Designing a minibinder against a putative pre-16S rRNA nuclease

A tryptophan on one of the target's helices, beside a group of strands and loops, is the landmark of this site. The target is a putative pre-16S rRNA nuclease from a Gammaproteobacteria bacterium, and the binder has 71 residues. All structures and binding outcomes here are computer predictions, not measurements.

Target sequence: MKSRERILGFDFGTARIGIAVGNTITCTAQPLAVVASGTGGPDWPGIEKIIGQWNPRTLIVGLPISLCGDETPSSEKARRFARQLGNRTGLEVQLVDERLTTREATDIIARNTASGMNGRRNPPPVDSVAAQLILETYFEEFGDPACA

Starting binder: SLDDHVRKVSERLGVLARRAKREGASLSEIHRMLSAIVDMVVEDVSMPGGDAADVSYRLRRRVDYLIRQAQ

Folding the sequences together gives this model.
Amino acid sequence: MKSRERILGFDFGTARIGIAVGNTITCTAQPLAVVASGTGGPDWPGIEKIIGQWNPRTLIVGLPISLCGDETPSSEKARRFARQLGNRTGLEVQLVDERLTTREATDIIARNTASGMNGRRNPPPVDSVAAQLILETYFEEFGDPACA
Amino acid sequence: SLDDHVRKVSERLGVLARRAKREGASLSEIHRMLSAIVDMVVEDVSMPGGDAADVSYRLRRRVDYLIRQAQ
Repeated sequence: MKSRERILGFDFGTARIGIAVGNTITCTAQPLAVVASGTGGPDWPGIEKIIGQWNPRTLIVGLPISLCGDETPSSEKARRFARQLGNRTGLEVQLVDERLTTREATDIIARNTASGMNGRRNPPPVDSVAAQLILETYFEEFGDPACA
Repeated sequence: SLDDHVRKVSERLGVLARRAKREGASLSEIHRMLSAIVDMVVEDVSMPGGDAADVSYRLRRRVDYLIRQAQ
């Protein structure tokens, strides 16, 4: 049974896909997992297992558009992933323009990319943090005004 | 971080409690609403192996506080 209060966010990449879970009542998100996306495409069994565990109402995919608003090869791949995700799951899939992140979220993504992930304890993987930020952007744009 | 997550949830619980009171909810209705939200948050932390006990303790204390403030 699908949870009316849960959503999943996806940061698609050609090597890895970051996944986060969001709560629409609290407008909060947490990093959840990273799955492979290498040769042969996304790890669909892994993705479908996570979706089965969380029963989300809606799936959110980040859309990496250039700062000028131009679509890029990465944008095209993310759109293809979103279509595949919708076709395989039958769930609503929404795209979130990653330019809509706050300045703080953009800075965090830039630092994680440049630093190569400095965690020595069990920090969440960078890609799942990126998925968390995608969900936070979603909440800012479409959530309860008090979420902002 | 998990501390940041708990702080955000705690703030949101306060907003929801005040909104429900303004809309005429009873204290028992507010308590049930907040407790259900906390149950969901605790489950969401627990499923991937997070420290659900600490989160539960902190958020239920927050609910107790909000109910006392609404009296």

The binder begins with its first helix against target Ile25, Thr26, Thr28, Gln30, Glu136 and Asp144, and its second against a stretch that includes target Arg6, Ile25, Leu32 and Trp54. Every replacement is in the binder, and each mutant is made from and compared with the current lead, initially the starting design.

What does Lys8Pro + Pro48His do?

Result: The mutant is predicted to bind far more weakly, with no reliable docked structure. Lys8 formed a salt bridge with target Glu136, and Pro48 lay against target Leu32 and Trp54. Proline may disrupt the first helix, but either replacement could be responsible.

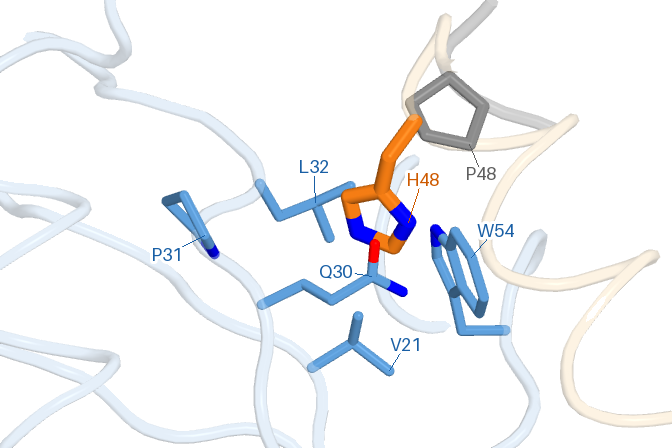
Pro48His overlaid on the earlier pose near target Leu32 and Trp54, with the old side chain gray, the new one orange and target residues blue. Here and below, any dashes link polar atoms that lie close in one sampled model; the text goes by what most predictions agree on, which may be fewer bonds.

How does Arg12Gly + Pro48Ala fare?

Result: Affinity is expected to fall sharply, and again the binder cannot be placed with confidence. Arg12 hydrogen-bonded to the backbone of target Ile25, touched Thr26 and paired with Asp144. Glycine offers no side chain for these jobs, a plausible cause, though Pro48Ala may contribute.

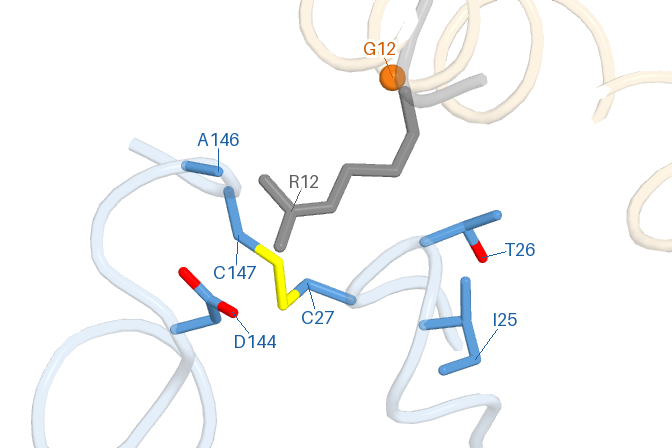
Arg12Gly near target Ile25, Thr26 and Asp144.

What happens with Leu2Val + Asp44Glu?

Result: Binding is predicted to be much tighter, and this becomes the current lead. The longer Glu44 keeps aspartate's salt bridge to target Arg6 and contact with Trp54, while reaching Val21 and hydrogen-bonding to Asn23. Binder Met40 gains contacts with target Arg6 and Ile25, although Pro48 leaves Trp54. Position 2 only grazes the target either way, so glutamate's reach is the likelier, but unproven, explanation.

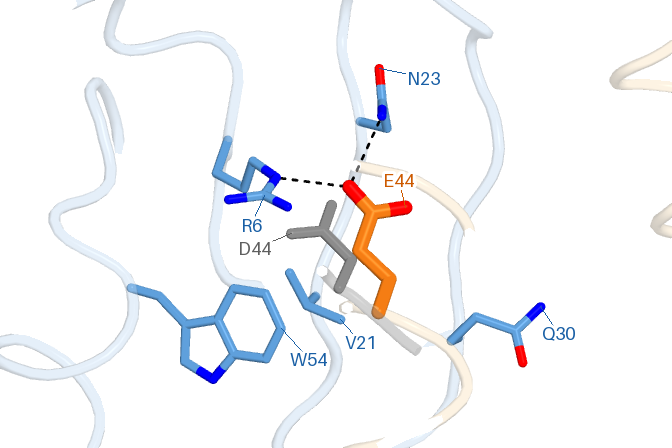
Asp44Glu among target Arg6, Val21, Asn23 and Trp54.

What about Met40Gly + Glu44Ile?

Result: The pair is expected to reduce affinity greatly, leaving no dependable pose. Glycine removes the side chain that rested on target Arg6 and Ile25, and isoleucine cannot supply Glu44's salt bridge or hydrogen bond. Either loss could matter.

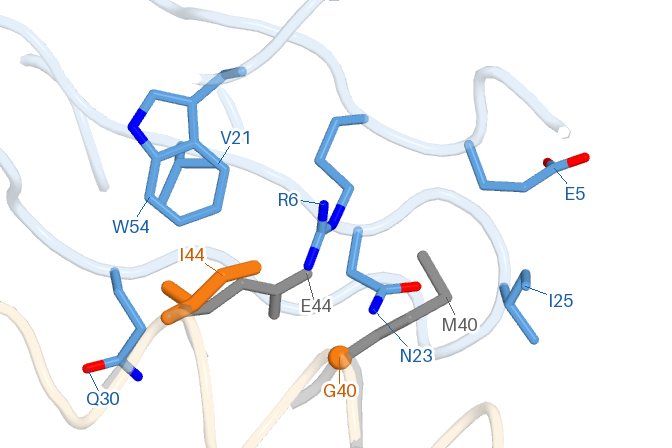
Met40Gly + Glu44Ile overlaid on the earlier pose near target Arg6, Asn23, Ile25 and Trp54.

What does Lys8Thr + Val15Ala change?

Result: Predicted binding is about the same, and the current lead stays. Here Lys8 only brushes target Thr28 and Glu136, so probably little is lost when threonine settles against Thr28 instead. Position 15 has no stable contact before or after.

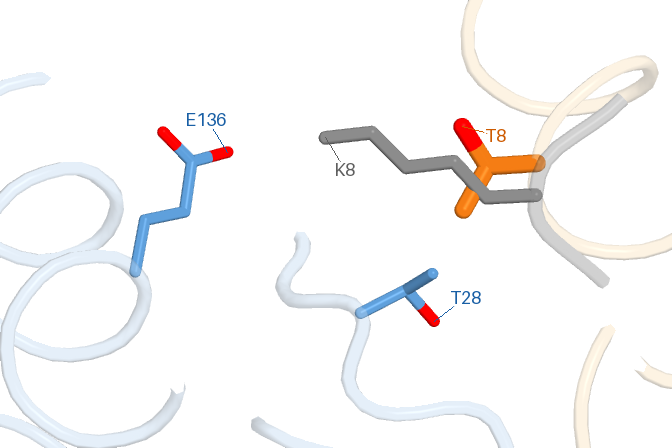
Lys8Thr beside target Thr28 and Glu136.

How does Glu11Lys + Pro48Leu compare?

Result: This mutant is predicted to bind more tightly and takes over as the current lead. Pro48 had lost steady contact, whereas leucine nestles against target Val21, Gln30, Leu32 and Trp54, a largely greasy patch suited to its nonpolar side chain. Lys11 adds a hydrogen bond to the backbone of target Ala148, which Glu11 lacked, so both may help. Binder Met40 shifts from target Arg6 to Asn23.

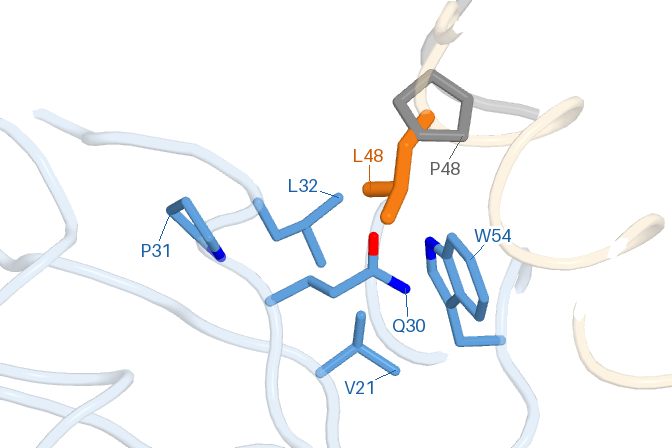
Pro48Leu among target Val21, Gln30, Leu32 and Trp54, with the old binder overlaid on the new pose.

What is the effect of Glu43Leu + Glu44Asp?

Result: Expected affinity hardly moves, and neither replacement is kept. Leu43 gives up a salt bridge to target Arg6. Asp44 loses the hydrogen bond to Asn23 but still pairs with Arg6 and touches Trp54. An acid at 44 may be enough for this arginine.

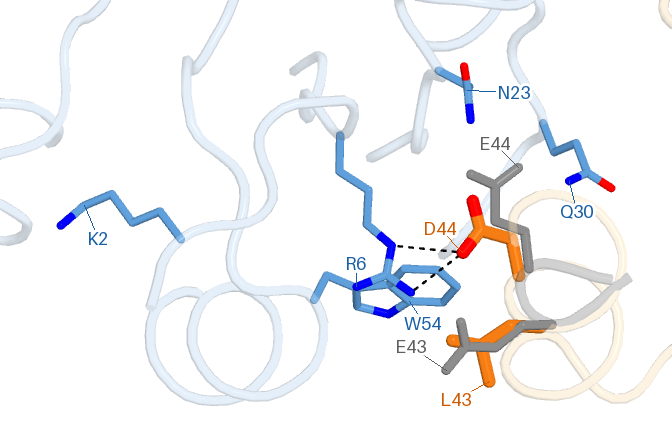
Glu43Leu + Glu44Asp near target Arg6, Asn23 and Trp54.

And Val2Leu + Glu44Thr?

Result: Weaker binding is predicted. Threonine still touches target Trp54 but loses Arg6 and Asn23, while Leu2 merely skims target Gln30. Since the preceding mutant tolerated losing Asn23, the missing negative charge is the likelier cause.

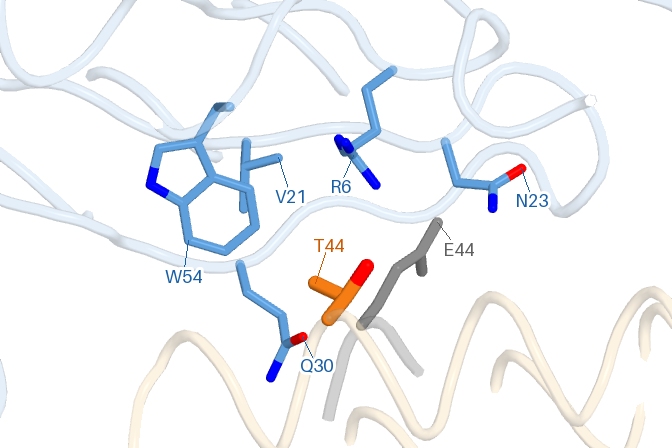
Glu44Thr near target Arg6, Asn23 and Trp54.

What comes of Arg19Asn + Ile37Leu?

Result: These replacements are expected to reduce affinity. Neutral, shorter Asn19 loses arginine's salt bridge to target Asp144, while Leu37 meets target Ile25 as isoleucine did. The lost charge pair is the visible difference, though leucine's shape may also count.

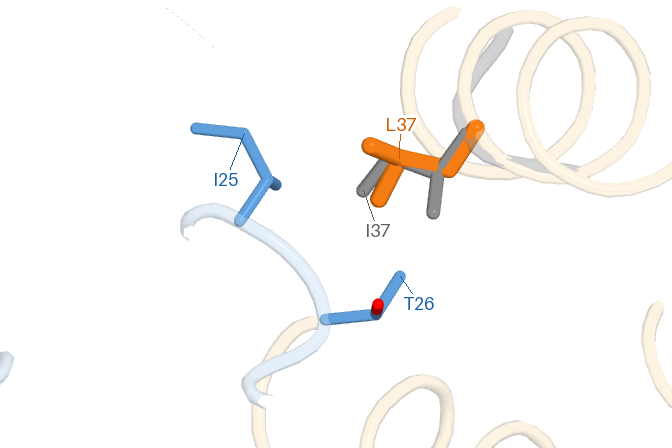
Ile37Leu beside target Ile25 and Thr26.

How does Ile37Gln + Val45Gln perform?

Result: It is predicted to bind much more weakly. Gln37 still touches target Ile25, and Gln45 turns a glancing contact with target Gln30 into a hydrogen bond. However, binder Met40 comes away from target Asn23 and Ile25, and Glu44 packs less against Arg6. Polar groups at these formerly nonpolar positions may unsettle the second helix.

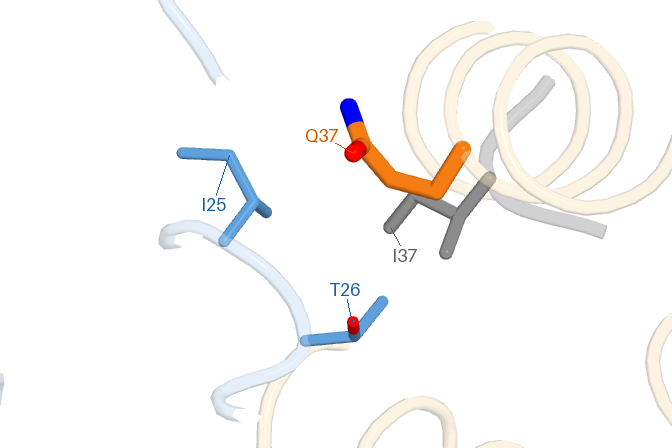
Ile37Gln beside target Ile25 and Thr26.

What about Arg19Asn + Ile37Trp?

Result: A large drop in affinity is expected. The salt bridge to target Asp144 goes again, and Trp37 stays against target Ile25. This mutant differs from Arg19Asn + Ile37Leu only at 37, so tryptophan accounts for the extra decline, perhaps because its ring is too bulky.

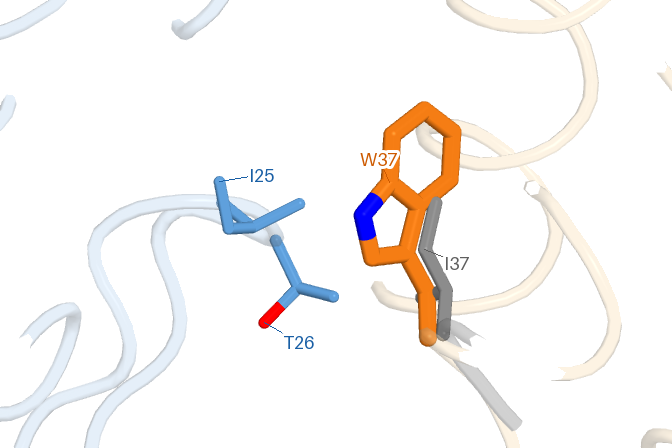
Ile37Trp beside target Ile25 and Thr26.

What does Val2Gln + His31Phe + Glu44Asp do?

Result: The combination is expected to enhance affinity and becomes the current lead. Positions 2 and 31 have no lasting target contact before or after. Asp44 holds on to target Arg6 and Trp54 but loses Asn23, as does binder Met40. The contacts do not explain the gain.

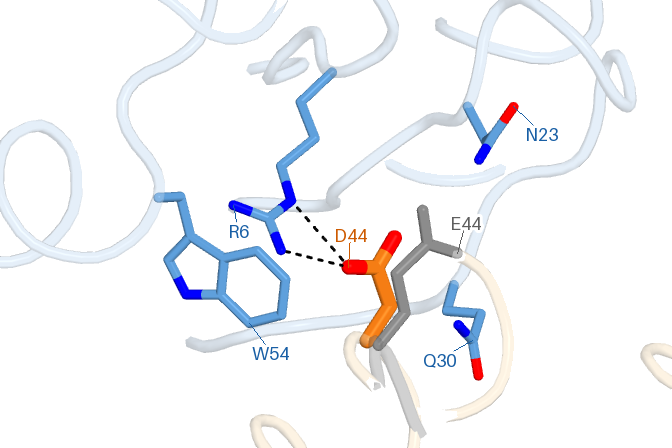
Glu44Asp near target Arg6, Asn23 and Trp54.

How does Arg22Glu + Ile37Thr fare?

Result: The mutant is predicted to bind more weakly. Position 22 stays clear of the interface, while the smaller, polar Thr37 only grazes target Ile25 and Thr26. Loss of isoleucine's nonpolar contact with Ile25 is a reasonable explanation, though the charge reversal could act indirectly.

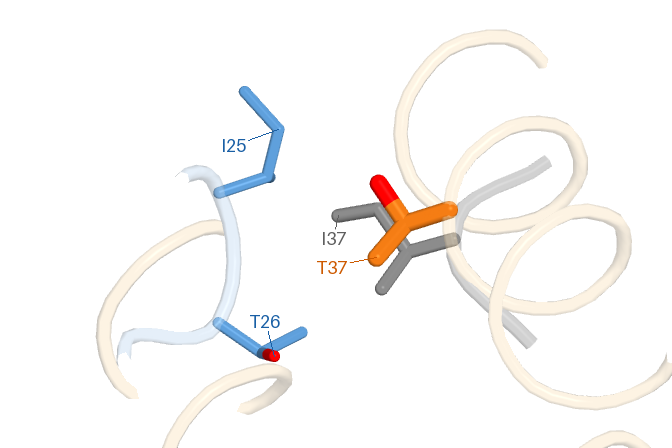
Ile37Thr beside target Ile25 and Thr26.

What happens with Val9Arg + Glu43Asp + Val45Leu?

Result: Predicted binding is far weaker, and no trustworthy pose emerges. Val9 sat against target Thr26 and Thr28, where a long, charged arginine may not fit. Glu43, which paired with target Arg6, and Val45, which brushed Gln30, change too, so the cause remains open.

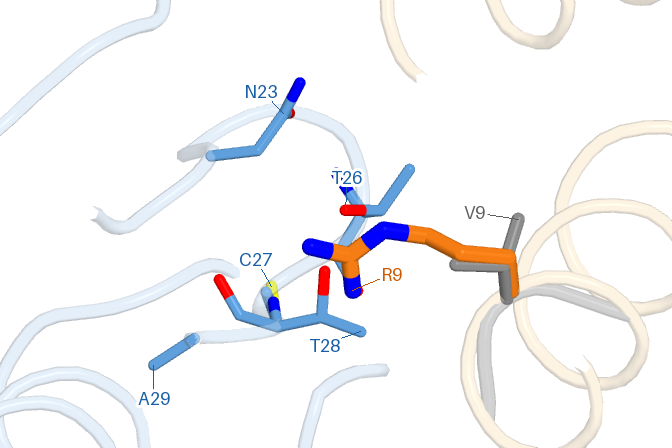
Val9Arg overlaid on the earlier pose near target Thr26 and Thr28.

What is the effect of Val9Ala + Leu16Ile?

Result: Affinity is expected to decline steeply. Ala9 keeps target Thr26 but no longer reaches Thr28, and position 16 just skims target Ile25 either way. Binder Lys8 picks up target Thr28 and a salt bridge to Glu104, evidently without compensating. Alanine may leave a gap that valine filled.

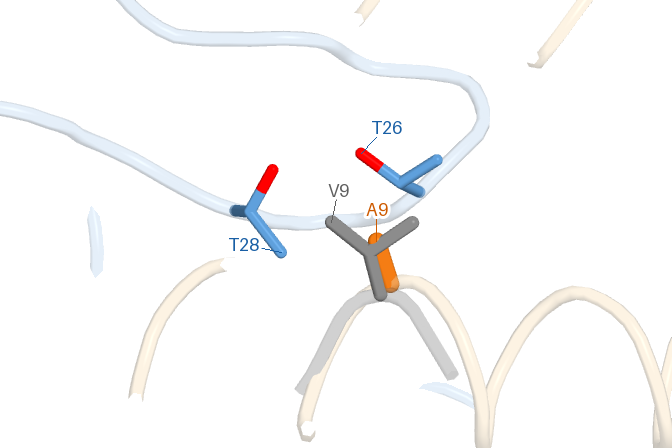
Val9Ala beside target Thr26 and Thr28.

What does Lys8Val + Leu16Ser do?

Result: This pair is predicted to bind far more weakly. Val8 trades the current lead's salt bridge with target Glu136 for contact with Thr28, and Ser16 loses leucine's light touch on Ile25. Binder Arg12 also moves from target Asp144 to Cys147. Because threonine at 8 was tolerated earlier, Ser16 and the displaced arginine are plausible causes.

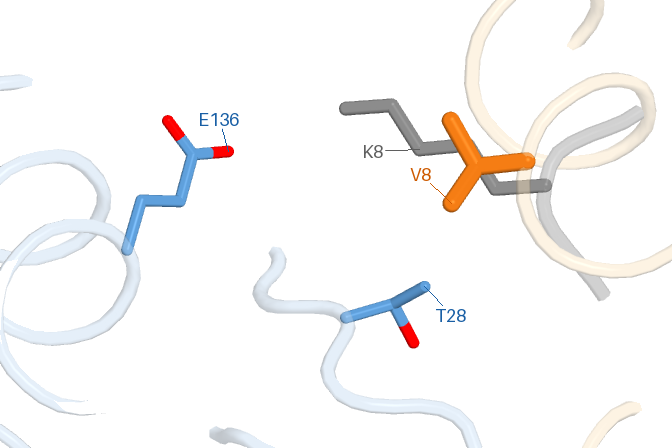
Lys8Val beside target Thr28 and Glu136.

The best design overall comes from Val2Gln + His31Phe + Glu44Asp and is predicted to bind far more tightly than the start, with a confidently modelled interface. Its net changes are Leu2Gln + Glu11Lys + His31Phe + Pro48Leu, position 44 having returned to aspartate.

Final binder: SQDDHVRKVSKRLGVLARRAKREGASLSEIFRMLSAIVDMVVEDVSMLGGDAADVSYRLRRRVDYLIRQAQ

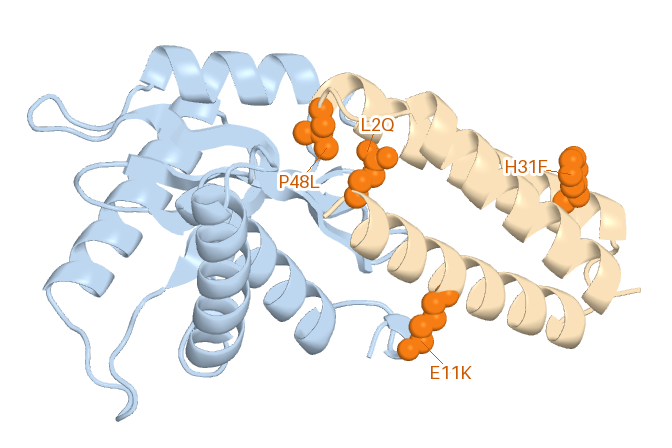
The final complex, with the target pale blue, the binder pale orange and side chains that differ from the start as orange spheres.

What does this target want from a binder? Most replacements came in groups, so individual assignments are inferences. On the first helix, the predictions favor a compact valine at 9 against target Thr26 and Thr28, and arginines at 12 and 19 facing target Asp144, with Arg12 also bonding to the Ile25 backbone. Binder His5 meets target Thr28 and Gln30, and Lys8 pairs with Glu136, though that pairing may be dispensable.

On the second helix, they favor isoleucine at 37 and methionine at 40 against target Ile25, either acid at 44 for target Arg6, and leucine at 48 in the patch of target Val21, Leu32 and Trp54. The acid at 43 appears less critical. They argue against proline in the first helix, glycine at 12 or 40, shrinking or charging position 9, changing Leu16, bulky or polar residues at 37, and an uncharged residue at 44.